Student: The target is an anti-sigma factor antagonist from Alphaproteobacteria: MPAMRRQIDVQTEQRHGYTVIRPRGEIDLHVSNDLRHALLKAVNAGAHVIVDMAGVNYIDSSGIASLIEAFQRARTRDQRFRLAAVPDSAMRVMRIAQLDRVFWIYDTVAAAAGEDA

The starting design is a 92-residue minibinder: PETIKELARMLFELFKKRGANSKKFIESLRYALNNDEDNDDAFYAYLATEYAQSLEDGDGGGDDDDDDDLDREIERLIEKFVDLLVEERERA

Folding the sequences together gives this model.
Amino acid sequence: MPAMRRQIDVQTEQRHGYTVIRPRGEIDLHVSNDLRHALLKAVNAGAHVIVDMAGVNYIDSSGIASLIEAFQRARTRDQRFRLAAVPDSAMRVMRIAQLDRVFWIYDTVAAAAGEDA
Amino acid sequence: PETIKELARMLFELFKKRGANSKKFIESLRYALNNDEDNDDAFYAYLATEYAQSLEDGDGGGDDDDDDDLDREIERLIEKFVDLLVEERERA
Repeated sequence: MPAMRRQIDVQTEQRHGYTVIRPRGEIDLHVSNDLRHALLKAVNAGAHVIVDMAGVNYIDSSGIASLIEAFQRARTRDQRFRLAAVPDSAMRVMRIAQLDRVFWIYDTVAAAAGEDA
Repeated sequence: PETIKELARMLFELFKKRGANSKKFIESLRYALNNDEDNDDAFYAYLATEYAQSLEDGDGGGDDDDDDDLDREIERLIEKFVDLLVEERERA
């Protein structure tokens, strides 16, 4: 298979009233539209969404913008859109951009789903 | 009070003045133009993230006192725009 196109590996799981979307690997301009479409598909289907970022090694500005677009789509539909396990490198960038004030960010999927006892 | 479009335009002009890499600048324009709808929030987040990334990479071009002033103004606009996003979130 040609290695010229990277694909985003996205796993989907239902959990406690949420669709959990698990992208894996590096998210950059070459794959950010694929992430965008996967997120919007879940939101357009009416799901409350948790994006589990534990498998994300790197995310650039195009990936962050895709998250914002899906967040805004969910907001206009009264659907919850939450981030879990955001890597430290992305958190540093998001804090400078103050996007930590915009997103609901949790350490774990369980916390994002409200499963803390 | 500025609209989200006005804040996005102001941030774009300040980011341009800061000496953003021309390839990254062209890519941000292409990202913005790919949205036929008025998706200023995503465009703004893209620009704010590019600014934040430039600070992390240490390539902000910044050995000039004017760059410190630009950075302060950029950060002020980021705060105003995020305040608007938070207000919109809470209205829903």

How does it sit?

Tutor: Mainly on its third and fourth helices. The third lies across target Ser61, Ala65, Ile68, Val93 and Ile96; the fourth meets target Gln98, Arg101 and Val102. All structures and outcomes here are computed, not measured. Each round is compared with the parent, the best design so far.

Student: Round one is p.Asp41Asn/p.Val82Glu. Binder Asp41 hydrogen-bonds to target Gln72, while binder Val82 rests against target Gln98, Arg101 and Val102.

Tutor: A large predicted loss, with no reliable pose, so the parent stays. Glutamate may suit valine's snug site poorly, but the swaps aren't separated.

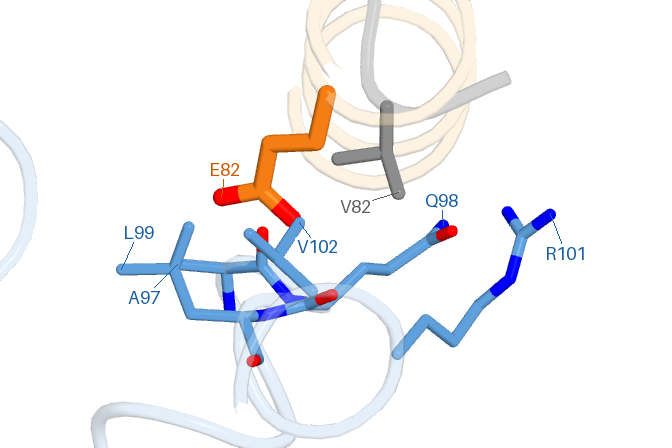
p.Val82Glu overlaid on the parent's pose near target Gln98, Arg101 and Val102, with the old side chain gray, the new orange and target residues blue. These views use one predicted model apiece and draw its polar contacts as dashes; some don't hold up in repeat predictions, and the text doesn't count them.

Student: What about p.Ala45Pro/p.Glu75Arg? Binder Ala45 contacts target Ile68, and binder Glu75 grazes target Gln98.

Tutor: The calculation disfavors the pair, and the placement becomes uncertain. Proline could disrupt the third helix, though arginine may contribute too.

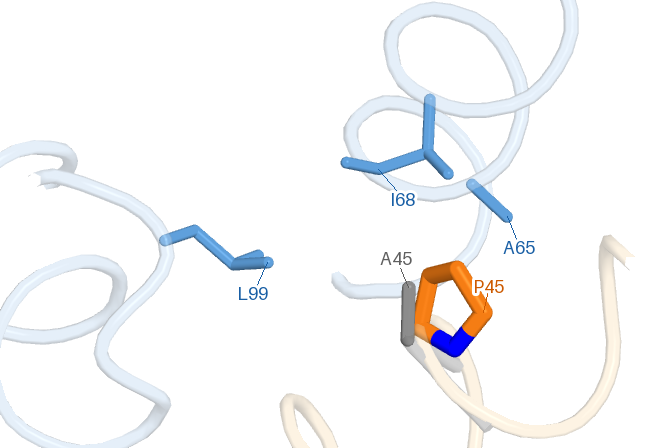
p.Ala45Pro near target Ala65, Ile68 and Leu99.

Student: And p.Ala52Ile, where the binder's alanine meets target Val93 and Ile96?

Tutor: It is predicted to destabilize the complex severely, leaving no dependable pose. The patch is hydrophobic, but probably too tight for a branched side chain.

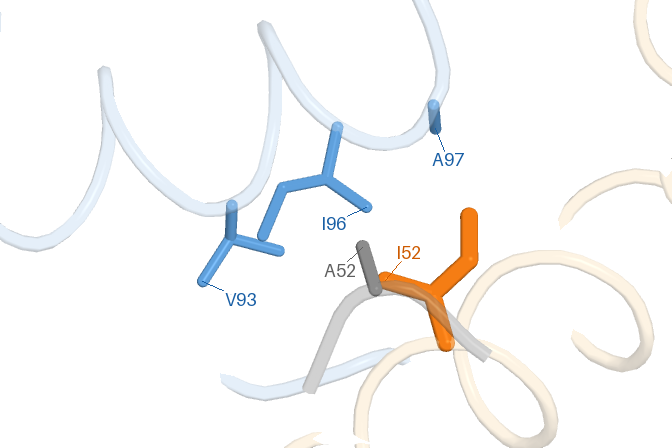
p.Ala52Ile near target Val93, Ile96 and Ala97.

Student: Next is p.Glu56Leu/p.Ala92Arg. Binder Glu56 forms a salt bridge with target Arg92 and touches target Ile96; binder Ala92 brushes target Arg75.

Tutor: A predicted gain, giving a new parent. Binder Leu56 lies against target Arg92, Val93 and Ile96, and binder Thr49 picks up target Val93. The binder's new arginine makes no lasting contact, so nonpolar packing is the likelier cause, though it isn't tested alone.

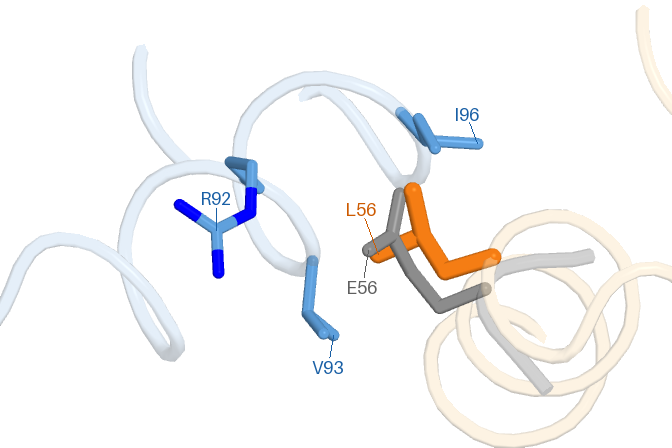
p.Glu56Leu near target Arg92, Val93 and Ile96.

Student: In the binder's second helix, Asn35 only skims target Arg36 and Glu69. What does p.Asn35Lys do?

Tutor: Predicted affinity is essentially unchanged, and the parent stands. Lysine finds no steady partner, and binder Tyr51 loses target Ile96. Position 35 seems peripheral.

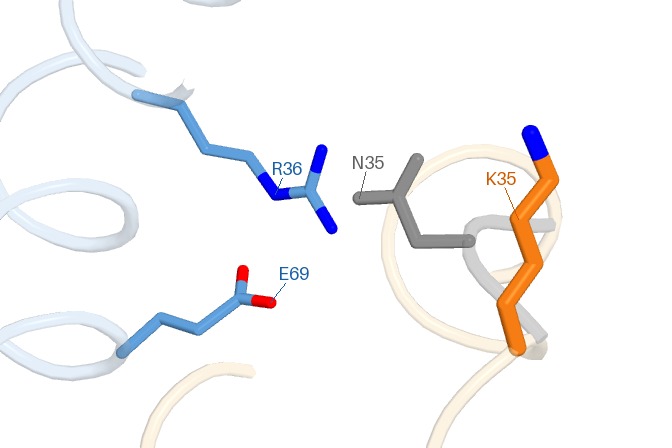
p.Asn35Lys near target Arg36 and Glu69.

Student: How about p.Ala48Glu? That binder alanine sits against target Ala97.

Tutor: The calculation strongly disfavors it and settles on no trustworthy pose. A close nonpolar contact probably offers neither room nor a partner for the charge.

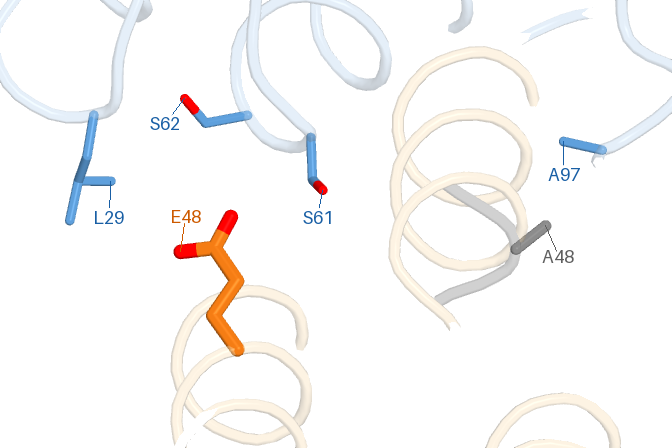
p.Ala48Glu overlaid on the parent's pose, with target Leu29, Ser61, Ser62 and Ala97.

Student: Then p.Tyr46Glu/p.Glu79Asn. Binder Tyr46 covers target Ser61 and Ser62; binder Glu79 lightly touches target Gln98 and Arg101.

Tutor: Together they are expected to reduce affinity sharply, with no credible pose. Losing the ring's broad surface is a plausible cause, but either swap could matter.

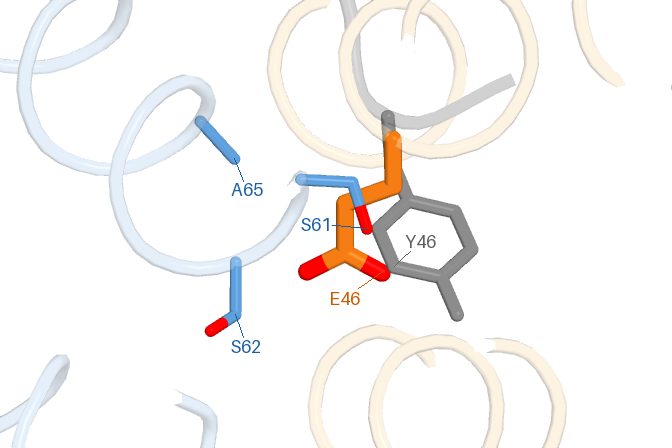
p.Tyr46Glu near target Ser61, Ser62 and Ala65.

Student: Binder Asp83 forms a salt bridge with target Arg101. What happens with p.Asp83Arg?

Tutor: That brings a predicted loss. The new arginine has no steady target contact, presumably because an attractive charge pair becomes a repulsive one.

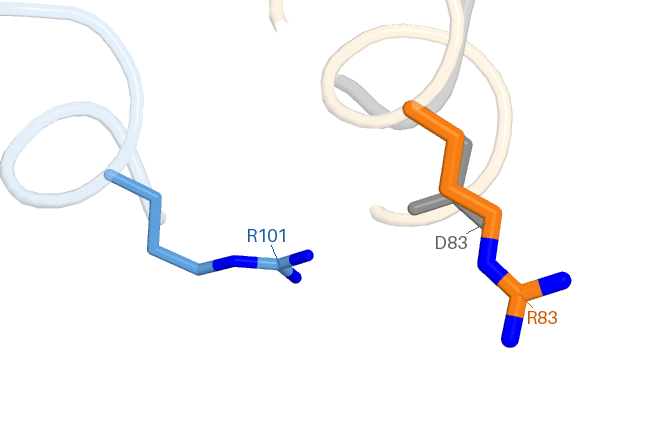
p.Asp83Arg near target Arg101.

Student: And p.Tyr46Phe, at the binder ring over target Ser61 and Ser62?

Tutor: It is favored by the calculation and becomes the parent. Phenylalanine keeps both contacts, binder Ala32 reaches target Ser62, and binder Asp36 comes near the like-charged target Glu69. The ring appears sufficient; the hydroxyl may have been costly to bury.

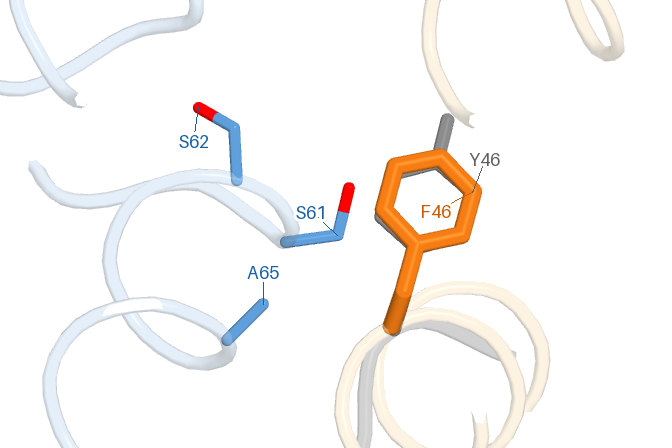
p.Tyr46Phe near target Ser61, Ser62 and Ala65.

Student: What of p.Asp36Tyr, replacing that binder loop aspartate beside target Glu69?

Tutor: It is predicted to stabilize the complex and is carried forward. Binder Tyr36 settles on target Ala65, and binder Tyr31 gains target Ser62. Relieving repulsion while adding nonpolar contact probably outweighs the losses, which include binder Tyr44's hydrogen bond to the backbone of target Ala97.

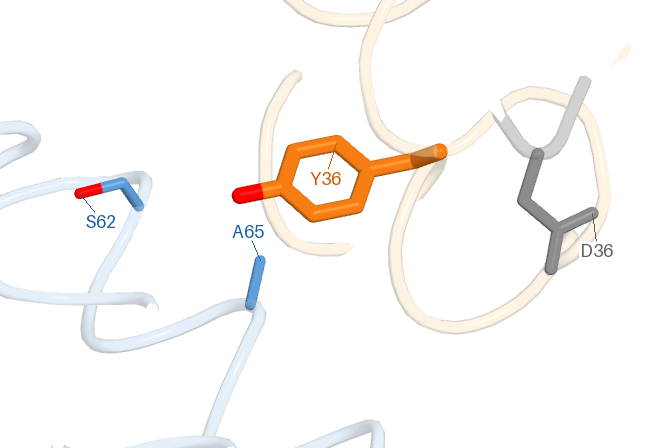
p.Asp36Tyr near target Ser62 and Ala65, with the old binder overlaid on the new pose.

Student: Now p.Ile4Met/p.Asp41Gln. Binder Ile4 has no regular target contact, and binder Asp41 leans on target Gln72.

Tutor: This pair is expected to enhance affinity, and it becomes the parent. Binder Met4 stays off the target, while binder Gln41 keeps target Gln72. Binder Tyr44 regains its hydrogen bond and binder Ala42 meets target Glu69, though binder Tyr31 loses target Leu29 and Ser62. A longer, neutral residue at 41 may seat the helix better, but neither swap is isolated.

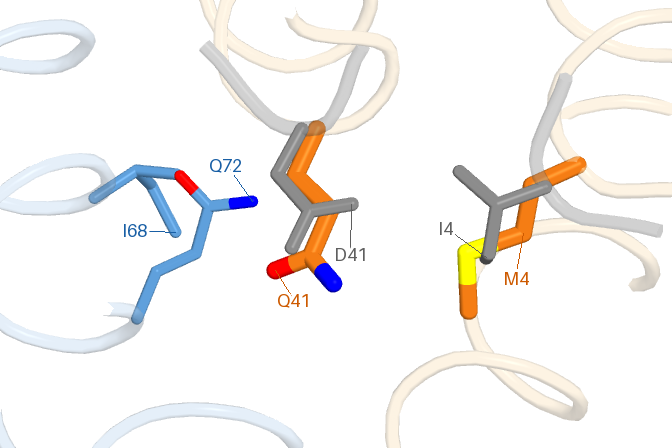
p.Asp41Gln, made with p.Ile4Met, near target Ile68 and Gln72.

Student: Binder Ser28, in the second helix, makes no steady target contact. How does p.Ser28Arg fare?

Tutor: The result is a predicted loss. Arginine reaches target Leu29 and Asp60, but binder Phe46 loses target Ser62, and binder Glu50 loses its backbone hydrogen bond with target Ser61. The added reach may pull the third helix out of place.

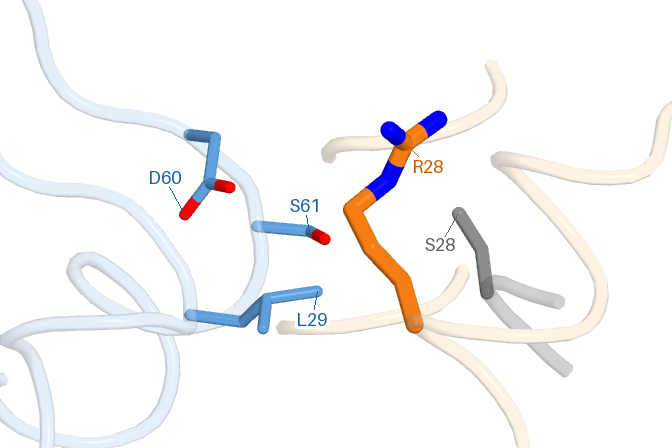
p.Ser28Arg near target Leu29, Asp60 and Ser61, with the old binder overlaid on the new pose.

Student: What about p.Val82Leu? The binder's valine currently contacts target Gln98 and Arg101.

Tutor: It is heavily disfavored by the calculation. Leucine keeps only target Gln98, and binder Glu50 again loses that backbone bond. Being hydrophobic is apparently not enough; valine's compact shape seems to matter.

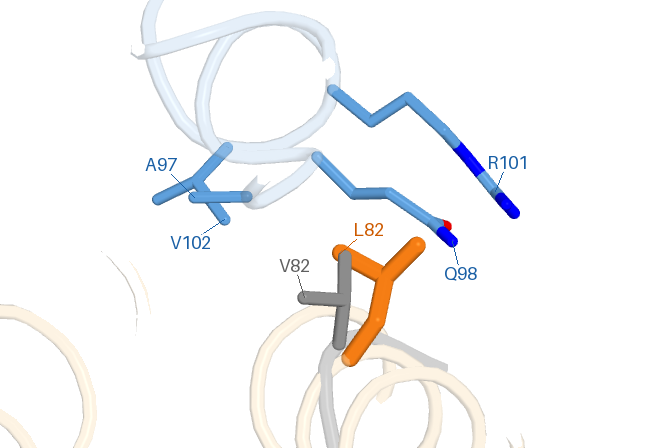
p.Val82Leu near target Gln98, Arg101 and Val102.

Student: And p.Val82Asp, at the same site against target Gln98 and Arg101?

Tutor: Another large predicted loss. Aspartate holds no contact, binder Ile78 leaves target Ala97 and Gln98, and binder Asp83's salt bridge disappears. Despite the nearby target arginine, this site seems to need a close nonpolar fit.

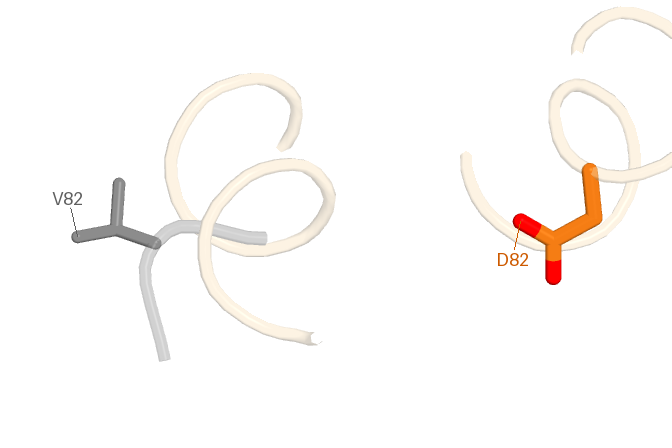
p.Val82Asp, with the old binder overlaid on the new pose and no target residue close enough to draw.

Student: Binder Glu79 just brushes target Gln98 and Arg101. What comes of p.Glu79Tyr?

Tutor: Affinity is expected to fall. Tyrosine brushes the same residues, so the contacts don't explain it; weaker long-range attraction to target Arg101 is one possibility.

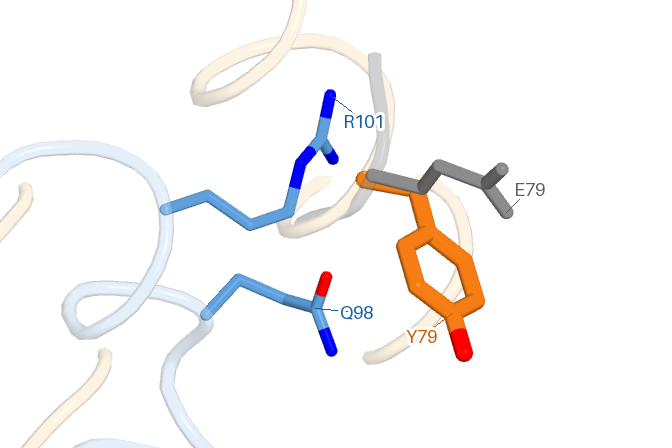
p.Glu79Tyr near target Gln98 and Arg101.

Student: And p.Ala52Tyr, replacing the binder alanine against target Val93 and Ile96?

Tutor: The calculation predicts marked destabilization. Tyrosine contacts target Ile96 and Ala97, but binder Ala48 loses target Ala97, binder Thr49 loses target Val93, and binder Glu50 loses its backbone bond. As with isoleucine, bulk probably props the helix away.

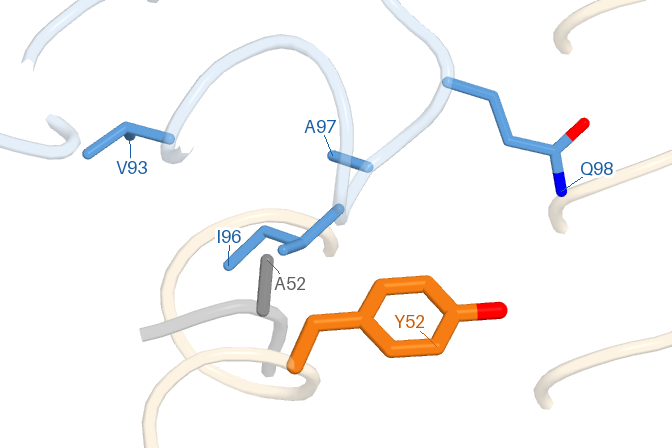
p.Ala52Tyr near target Val93, Ile96 and Ala97.

Student: Which design comes out best?

Tutor: The one carrying p.Ile4Met/p.Asp36Tyr/p.Asp41Gln/p.Tyr46Phe/p.Glu56Leu/p.Ala92Arg, a large predicted gain over the start with a confidently modelled interface: PETMKELARMLFELFKKRGANSKKFIESLRYALNNYEDNDQAFYAFLATEYAQSLLDGDGGGDDDDDDDLDREIERLIEKFVDLLVEERERR

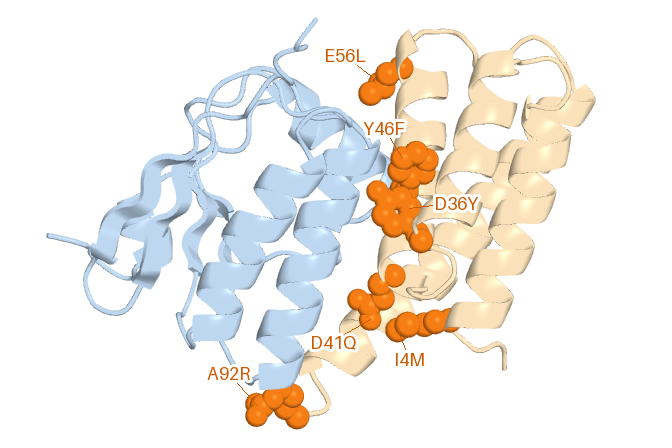
The final complex, with the target pale blue, the binder pale orange and side chains changed from the start as orange spheres.

Student: So what does this target want from a binder?

Tutor: The predictions favor a closely seated third helix, with alanine at binder 48 and 52 against target Val93, Ile96 and Ala97, and phenylalanine at 46 over target Ser61 and Ser62. Tyrosine suits binder 36, by target Ala65. Leucine at binder 56 and glutamine at 41 look helpful, though each arrives with another swap.

On the fourth helix, they favor valine at binder 82, aspartate at 83 facing target Arg101, and glutamate at 79. Binder Glu50 and Arg89 also supply hydrogen bonds, to target Ser61 and the backbone of target Arg101 and Val102, but are never varied.

They argue against bulk at binder 52, acid at 48, leucine or acid at 82, like charges facing target Glu69 or Arg101, probably proline at 45, and new edge contacts that cost central ones.